# Recognition of a Helical Surface of CbpM by a Nanobody

The starting design was a 121-residue nanobody with no well-defined modelled position on its target, the chaperone modulatory protein CbpM from Betaproteobacteria. All structures and binding outcomes described here were computed, not measured.

Target sequence: MSRTPSTVVCEAVELIEGDALSVEQLARLCGVAPQWVLARVRDELLSATWRGGVCTFSATTVWRAQQMAAIERQFDADPALAALVADLSEELQRLRAELAYCRARGL

Starting nanobody: QVQLVETGGGSVQAGDSLTLSCAASERIDDSTIWGWYRQVPGKEREPVAALYVAIGYTNYADSVEGRFTISRDNAKNTMYLRMSSLKPEDTAVYYCAAAVIPLGRPLQTYWGQGTQVTVSS

Predicted structure:
């Protein structure tokens, strides 16, 4: 929604085991530089959770970021296009799950 | 497994046109990104054109913009690359690709075997 300040800094934080990832961990999983991650958060293409001035990421965001990074790399797509494709893929997956549920119930 | 087969390559003279085809062995999801790439011996494979099926969007490498057109025939699971005003620099092996996003898995890309395009001056 709102833009973060241009000087937002995500500090390294010792992760408690669970589902929260640091900027560095997300970047590693996507094969990108940490500044890639921060830029996509700044442009509101990736969501981050803020805890005391430190941004962290959920497992759902990992999937989205991995898809965006792959699309940008393979197709030389700009970030907004990669994010749009990720949005549509997420919606398609949701609809397919709903359809499978309905069919299992005979609806 | 999706299989892709390119056809339509050949030898032509500068200024000529060619149309390449890429047929898929089965219907591919509307979230698919179709692509054409080309490779000159001794160089890395480079993107030429992409078609984002879900939104009907296309883009092109700067070197082919205005000369090449990517399109598809949904009924036949076939993608096309119409190449006009061909130049000797367009000589390469052309590959089609289809990238799909399977549920809960990374982007999966299927590649064709390639078709040679040779443009004589």
């Amino acid at each position: 929604m709102s833009r973060t300040p241009s000087t937002v800094v995500c500090e390294a934080v010792e992760l408690i085991e669970g589902d929260a990832l640091s900027v560095e961990q997300l970047a590693r999983l996507c094969g990108v530089a940490p500044q890639w991650v921060l830029a996509r958060v700044r442009d509101e293409l990736l969501s981050a959770t803020w805890r005391g001035g430190v941004c962290t990421f959920s497992a759902t965001t990992v999937w989205r970021a991995q898809q965006m990074a792959a699309i940008e790399r393979q197709f030389d797509a700009d970030p907004a296009l990669a994010a749009l494709v990720a949005d549509l893929s997420e919606e398609l997956q949701r609809l397919r799950a709903e359809l499978a549920y309905c069919r299992a119930r005979g609806l | 497994q999706v299989q892709l087969v390119e056809t339509g390559g050949g030898s032509v003279q500068a200024g000529d046109s060619l149309t390449l085809s890429c047929a898929a062995s089965e219907r591919i999801d509307d979230s698919t990104i179709w692509g054409w790439y080309r490779q000159v011996p001794g160089k890395e494979r480079e993107p030429v054109a992409a078609l984002y099926v879900a939104i009907g969007y296309t883009n092109y490498a700067d070197s082919v913009e205005g000369r090449f057109t990517i399109s598809r025939d949904n009924a036949k699971n076939t993608m096309y690359l119409r190449m006009s005003s061909l130049k000797p620099e367009d000589t390469a092996v052309y590959y089609c690709a289809a990238a799909v996003i399977p549920l809960g898995r990374p982007l999966q890309t299927y590649w064709g075997q390639g078709t040679q395009v040779t443009v004589s001056s």

Numbering runs sequentially along each chain rather than following an antibody scheme. Mutations were always in the nanobody, and each mutant was built from the working design, the best one up to that point.

## 1. D29Y, S31V, A99M, P102R

These CDR1 and CDR3 positions had no assignable partners. Together, the mutations were predicted to hinder binding. The mutant also lacked a reliable pose, leaving the decline unexplained.

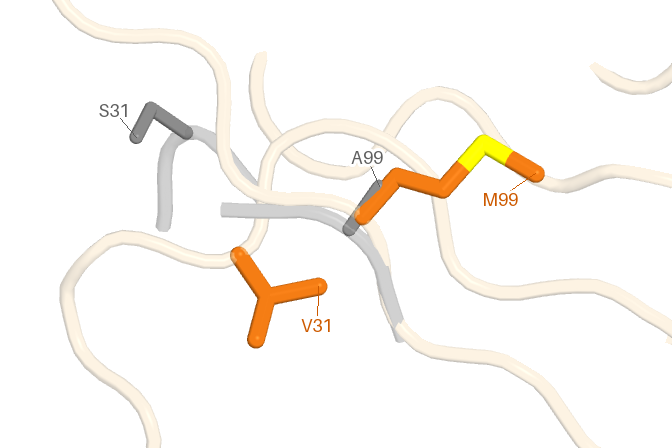
A99M and S31V, superimposed with old side chains gray and new ones orange; target residues, otherwise blue, lie too far away to appear. Dashes in these pictures mark polar contacts in a single prediction; a bond that most other predictions lack is treated as absent in the text.

## 2. D29V

Valine replaced the binder's acidic Asp29, whose contacts were undefined. The mutant was expected to bind less avidly than the working design. No dependable pose emerged to suggest why.

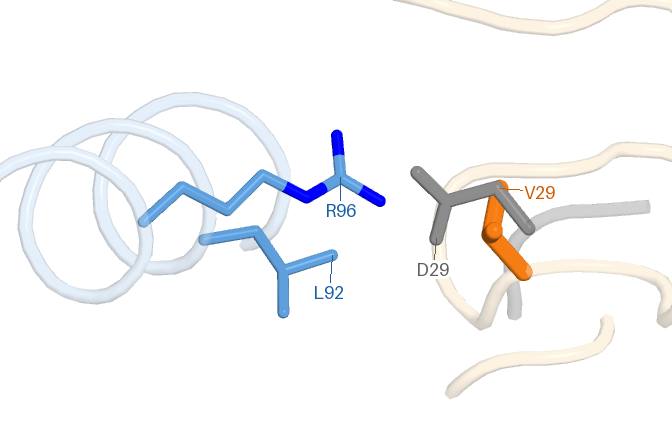
D29V with target Leu92 and Arg96.

## 3. A54I

Ala54 in CDR2, also without defined partners, became isoleucine. Predicted affinity increased greatly, and this became the working design. The nanobody now adopted a definite pose, with Ile54 against target Leu88, Ser89 and Leu92. The larger, branched side chain probably covered a nonpolar patch of helix beyond alanine's reach.

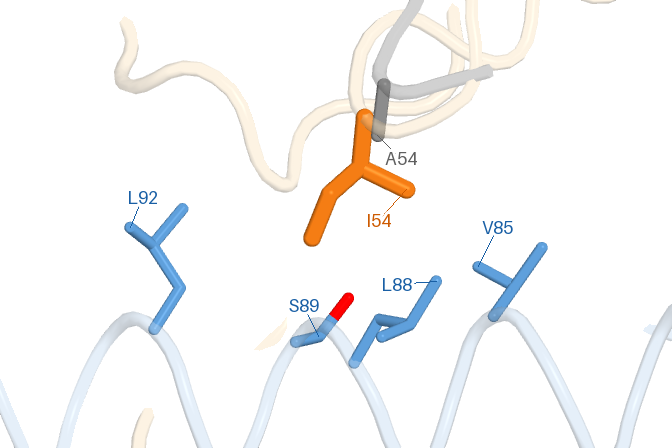
A54I with target Val85, Leu88, Ser89 and Leu92.

## 4. D29M, I55V, I101Q, L107I

Asp29 formed a salt bridge with target Arg96, and Ile55 grazed the helix around target Leu84. Ile101 lay against target Gln67 and Ser89, and Leu107 against target Ala70 and Ile71. The mutant was modelled as much the weaker binder. Its pose became uncertain, perhaps through losing the salt bridge or making position 101 polar.

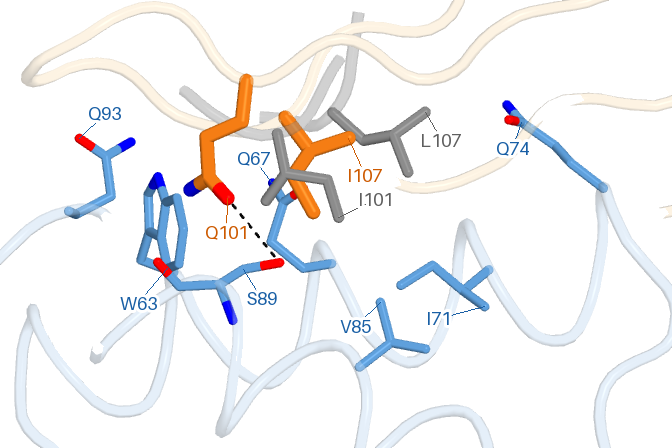
I101Q and L107I with target Gln67, Ile71 and Ser89.

## 5. S31N, I101L, P102D, L103I

Ser31 and Ile101 both touched target Ser89 and hydrogen-bonded to target Gln93. Pro102 brushed that glutamine, while Leu103 rested on it and target Glu90. Computed binding was up, and all four mutations were kept.

Leu101 additionally reached target Ile71, Val85 and Ala86, Ile103 met target Trp63, and Asp102 made a backbone hydrogen bond to target Gln67. Better CDR3 packing plausibly outweighed the looser contact at Asn31.

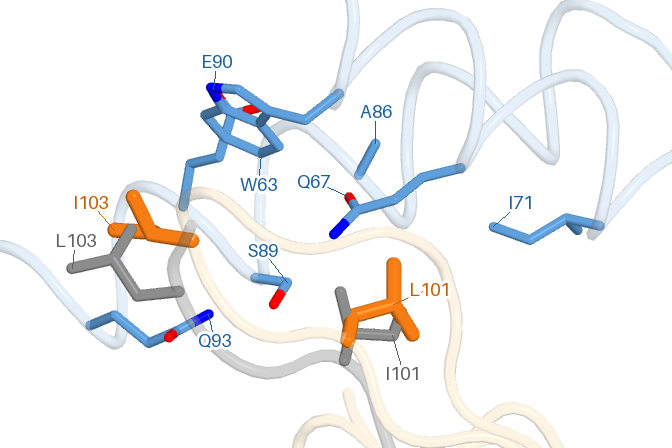
I101L and L103I with target Trp63, Gln67, Ile71 and Gln93.

## 6. R105L

Arg105 in CDR3 made a backbone hydrogen bond to target Gln67. The mutation was predicted to be binding-neutral and was not kept. Leu105 retained that bond and added another to target Trp63. Since both used the backbone, the side chain may have mattered little.

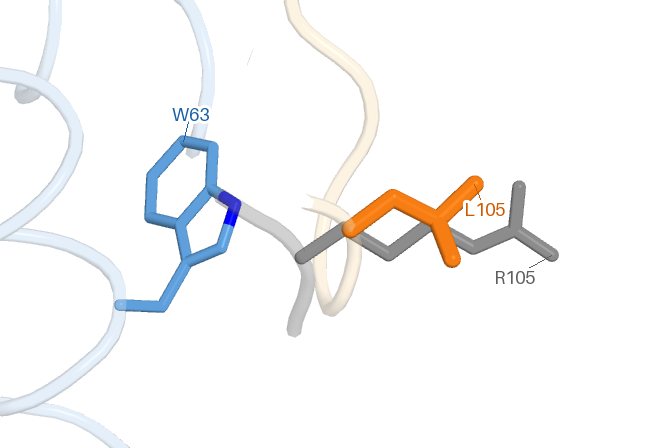
R105L with target Trp63.

## 7. G35A, I54M, R105T, T109S

Gly35 skimmed target Phe75, and Ile54 covered target Leu88, Ser89 and Leu92. Arg105 and Thr109 hydrogen-bonded to target Gln67 and Gln74, respectively. The mutant was expected to bind less avidly. Those bonds survived and Ala35 met Phe75, but Met54 held only Leu92. Flexible methionine may have fitted the helix less snugly than isoleucine.

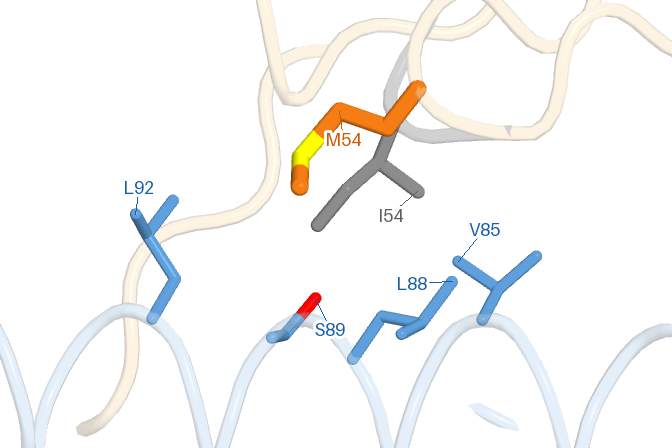
I54M with target Leu88, Ser89 and Leu92.

## 8. Y52A, G104I, L107Q, T109R

Tyr52 in CDR2 rested on target Leu81 and Val85. In CDR3, Gly104 grazed target Trp63, Leu107 touched target Ala70 and Ile71, and Thr109 bonded to target Gln74. Predicted affinity decreased sharply. No clear pose remained, possibly because nonpolar contact was stripped from both loops at once.

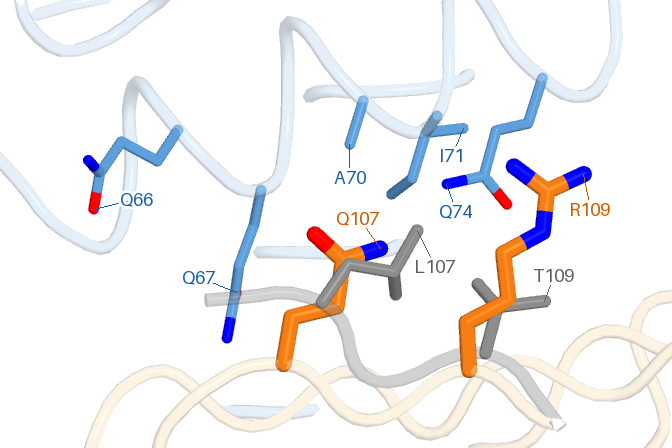
L107Q and T109R overlaid on the earlier pose, with target Ala70, Ile71 and Gln74.

## 9. Y52F, G56D, D102E, I103L

Tyr52 touched target Leu81 and Val85, while Gly56 had no steady partner. Asp102 bonded to target Gln67, and Ile103 met target Trp63, Glu90 and Gln93. The mutant was modelled as neither stronger nor weaker and was set aside. Phe52 added target Phe75 and Ala77, Glu102 kept the backbone bond, and Leu103 lost Trp63. The ring at position 52 apparently could serve without its hydroxyl.

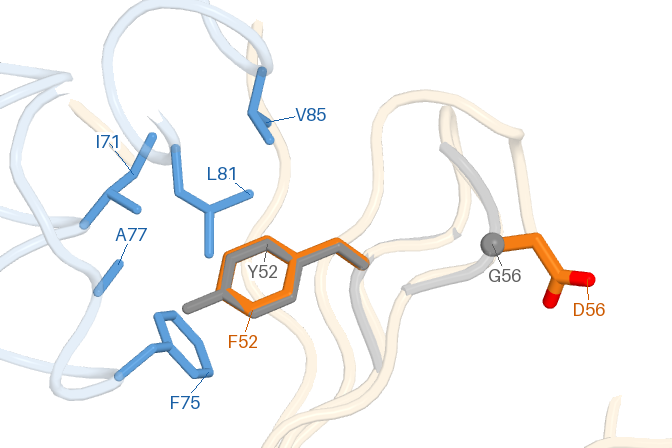
Y52F and G56D, superimposed in the mutant's pose, with target Phe75, Ala77, Leu81 and Val85.

## 10. A50G, Y52D, L101M, I103L

Ala50 touched target Phe75, and Tyr52 covered target Leu81 and Val85. Leu101 spanned target Ile71 and Ser89, while Ile103 met target Trp63. Computed binding was far down. The pose was unresolved; a carboxylate facing nonpolar target residues was a plausible cause, since burying charge is costly.

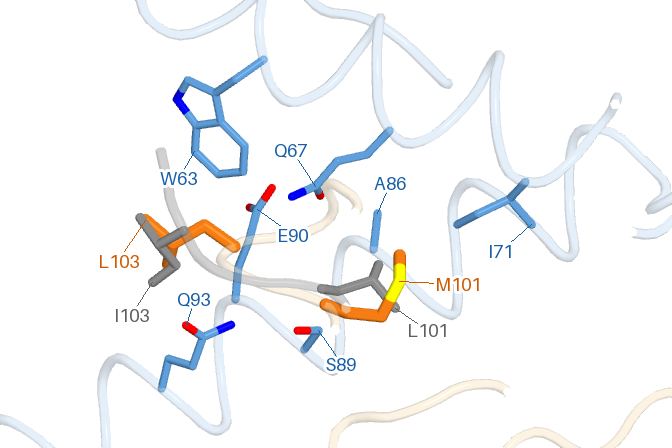
L101M and I103L overlaid on the earlier pose, with target Trp63, Ile71 and Ser89.

## 11. D29G, Y52G, I103L, R105Q

Asp29, Tyr52, Ile103 and Arg105 had partners including target Arg96, Leu81, Trp63 and Gln67, respectively. The mutations were predicted to hinder binding severely. The nanobody lost its defined position, perhaps because the glycines removed both a salt bridge and an aromatic contact while loosening the loops.

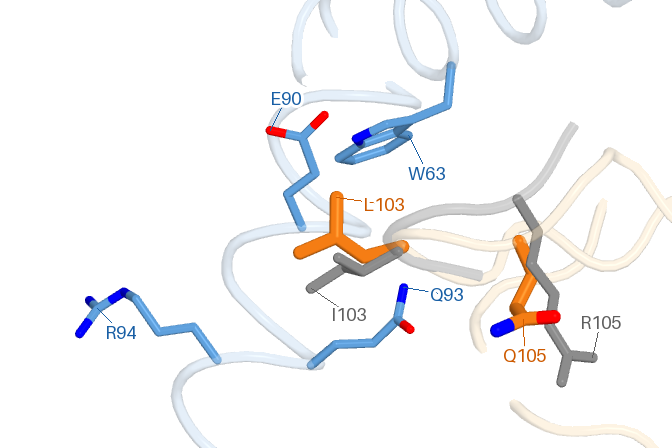
I103L and R105Q overlaid on the earlier pose, with target Trp63, Glu90 and Gln93.

## 12. I55V, G56D, Y57F, R105L

Ile55 lightly touched target Leu81, Val85 and Leu88, and Gly56 had no lasting contact. Tyr57 lay on target Leu81, and Arg105 bonded to target Gln67. The mutant was expected to bind more avidly and became the working design.

Val55 settled against target Leu84, Phe57 kept Leu81, and Asp56 remained free. Leu101 now reached target Trp63, as did backbone hydrogen bonds from Asp102 and Leu105. Because R105L alone had been neutral, the gain probably involved the CDR2 mutations.

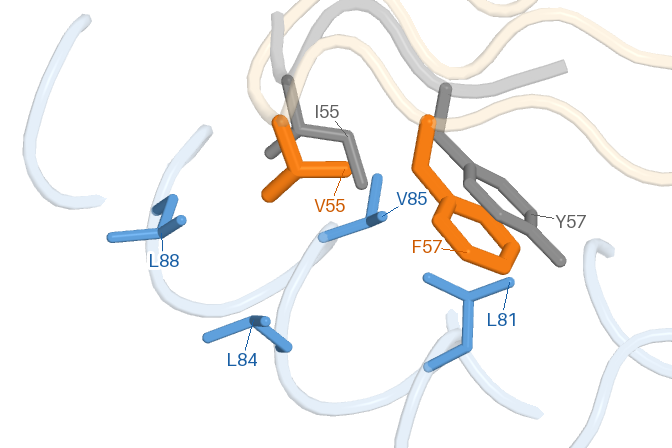
I55V and Y57F with target Leu81, Leu84, Val85 and Leu88.

## 13. Y52D, L101W, G104W, L107Y

Tyr52 covered target Leu81 and Val85, and Leu101 met target Trp63, Gln67 and Ser89. Gly104 bordered target Trp63, and Leu107 touched target Ala70. Predicted affinity fell steeply. No pose could be trusted; charge at position 52 or crowding by the new CDR3 rings could have been responsible.

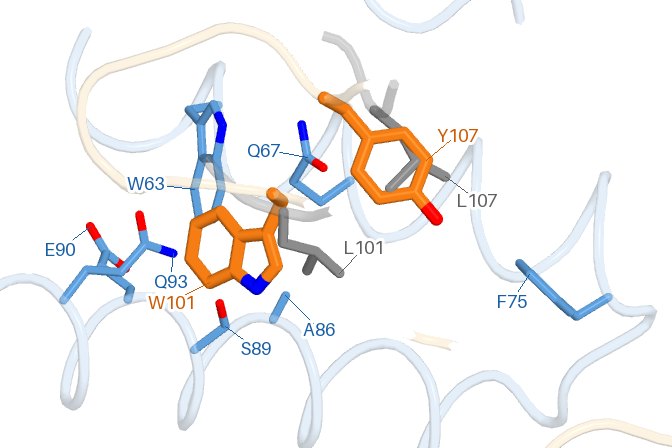
L101W and L107Y overlaid on the earlier pose, with target Trp63, Gln67 and Ser89.

## 14. Y52L, G104N, L107G, T109Q

Tyr52, Gly104, Leu107 and Thr109 faced target Leu81, Trp63, Ala70 and Gln74, respectively. The mutant was modelled as a far weaker binder. It had no settled placement. Losing the ring at 52 and the side chain at 107 may have removed too much packing surface.

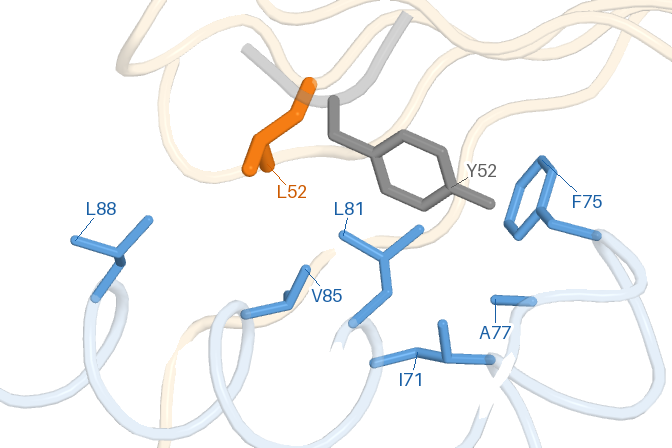
Y52L with target Phe75, Leu81 and Val85.

## 15. Y52W, F57Y, L105Y, L107P

Tyr52 and Phe57 shared target Leu81, Leu105 bonded to target Trp63 and Gln67, and Leu107 touched target Ala70. Computed binding was sharply down. The pose became indeterminate. Tyrosine had already served at 57, so an oversized tryptophan or a proline constraining CDR3 seemed likelier causes.

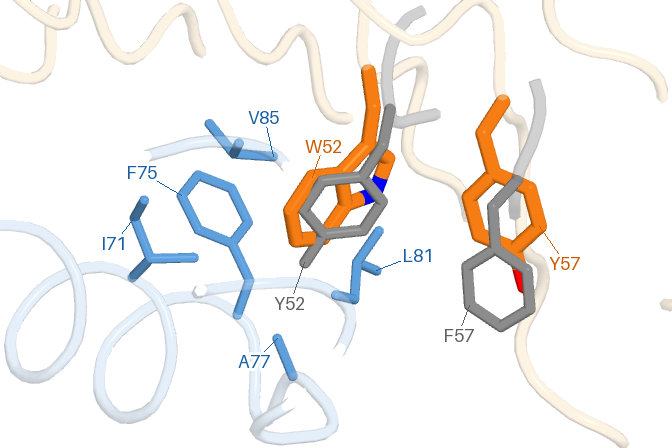
Y52W and F57Y with target Phe75, Leu81 and Val85.

## 16. I33V, Y52F, V55K, L101Y

Ile33 in CDR1 contacted target Ile71, Phe75 and Val85. Tyr52 and Val55 lay on target Leu81 and Leu84, respectively, and Leu101 on target Trp63, Gln67 and Ser89. The combination was predicted to hinder binding greatly.

The pose shifted, breaking the salt bridge to target Arg96. Val33 kept only Phe75, Lys55 found no steady partner, and Tyr101 met only Val85. Phe52 had been tolerated earlier, which pointed toward the changes in size and charge at the other positions.

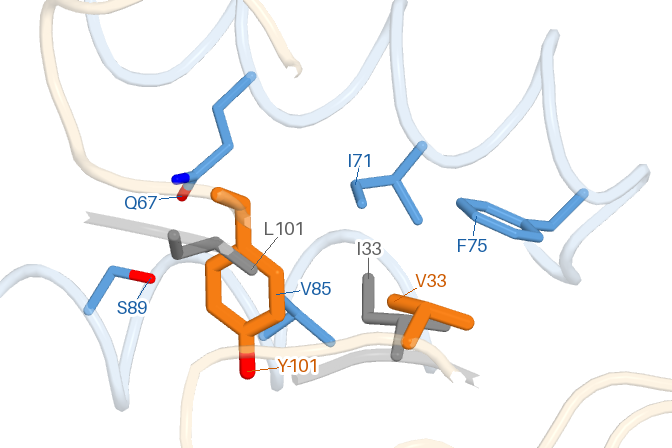
L101Y and I33V, superimposed in the mutant's pose, with target Ile71, Phe75 and Val85.

## 17. L101N, D102S, L107Y, T109V

Leu101 and Asp102 both engaged target Trp63, Leu107 touched target Ala70, and Thr109 bonded to target Gln74. The mutant was expected to bind far less avidly. It docked differently, with Tyr107 and Val109 on target Val13 and Asn101 hydrogen-bonded to target Trp63, Gln66 and Gln67. These new contacts apparently could not replace the former CDR3 fit.

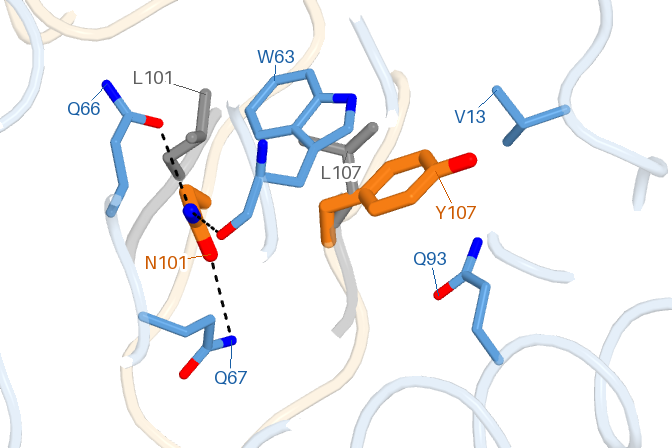
L101N and L107Y, superimposed in the mutant's pose, with target Val13, Trp63 and Gln67.

## 18. I103L

Ile103 lay against target Trp63, Glu90 and Gln93, with a backbone hydrogen bond to the last. Predicted affinity was maintained, and the working design stayed unchanged. Leu103 reproduced every contact, suggesting that either isomer fitted.

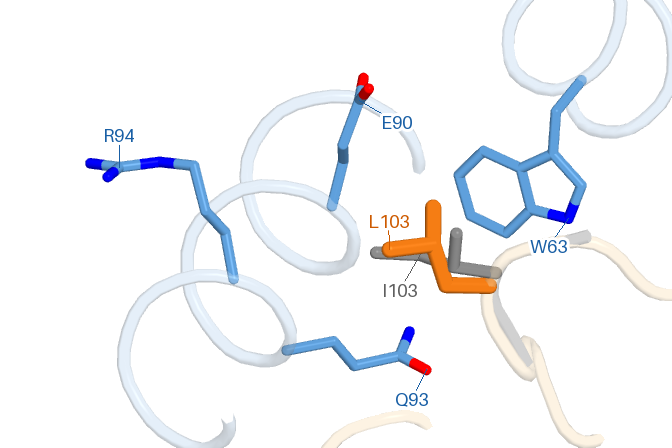
I103L with target Trp63, Glu90 and Gln93.

## 19. D29H, I33Y, G104A, L105T

Asp29 paired with target Arg96, and Ile33 nestled among target Ile71, Phe75 and Val85. Gly104 brushed target Trp63, to which Leu105 bonded. The mutant was modelled as much the weaker binder. No reliable pose survived, perhaps because tyrosine overfilled the nonpolar patch and histidine could not replace the negative charge.

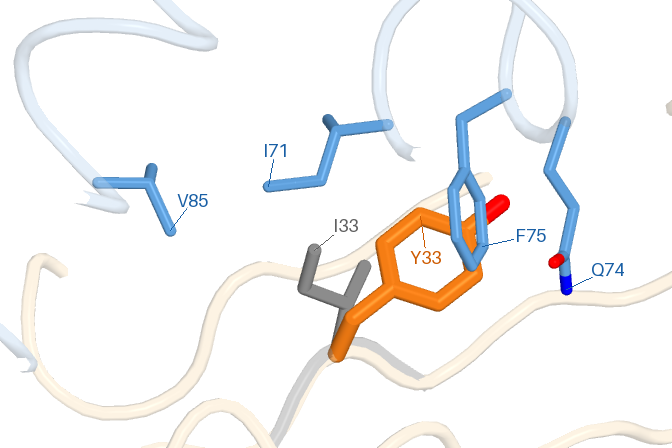
I33Y overlaid on the earlier pose, with target Ile71, Phe75 and Val85.

## What CbpM wants from a binder

The best design was mutant 12, predicted to bind far better than the start. It carried S31N, A54I, I55V, G56D, Y57F, I101L, P102D, L103I and R105L.

Final nanobody: QVQLVETGGGSVQAGDSLTLSCAASERIDDNTIWGWYRQVPGKEREPVAALYVIVDFTNYADSVEGRFTISRDNAKNTMYLRMSSLKPEDTAVYYCAAAVLDIGLPLQTYWGQGTQVTVSS

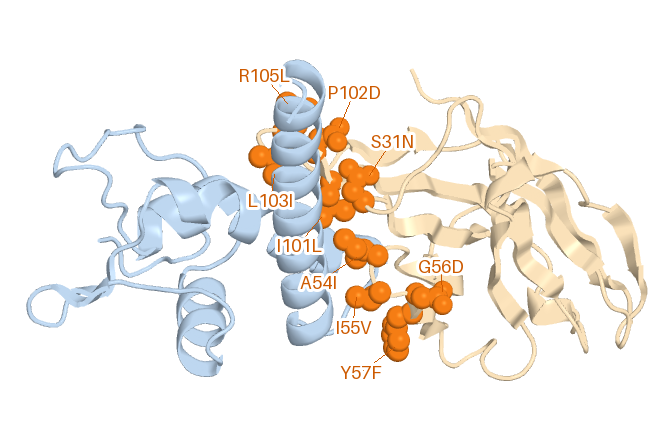
The final complex, with the target pale blue, the binder pale orange and side chains differing from the start as orange spheres.

The predictions favored closely fitted nonpolar side chains against the target's helices. Isoleucine at binder position 54, against target Leu88 and Leu92, gave the only gain traceable to a single mutation. Nearby, tyrosine or phenylalanine at 52, Val55 and Phe57 covered target Leu81, Leu84 and Val85. The binder's Ile33, Tyr37, Ala50 and Ala99 surrounded target Phe75.

In CDR3, the models favored leucine at 101 and 107 and either leucine or isoleucine at 103, with backbone hydrogen bonds to target Trp63, Gln67 and Gln93. The best design also retained an acid at 29 for target Arg96 and a small hydroxyl-bearing residue at 109 for target Gln74. Binder positions 56, 102 and 105 tolerated some variation.

The predictions argued against small or charged residues at binder position 52, lysine at 55, aromatic bulk at 33 or 101, polar amides at 101, and replacing Asp29, Gly104 or Leu107. These cautions came mostly from combined mutations, so each remains an inference.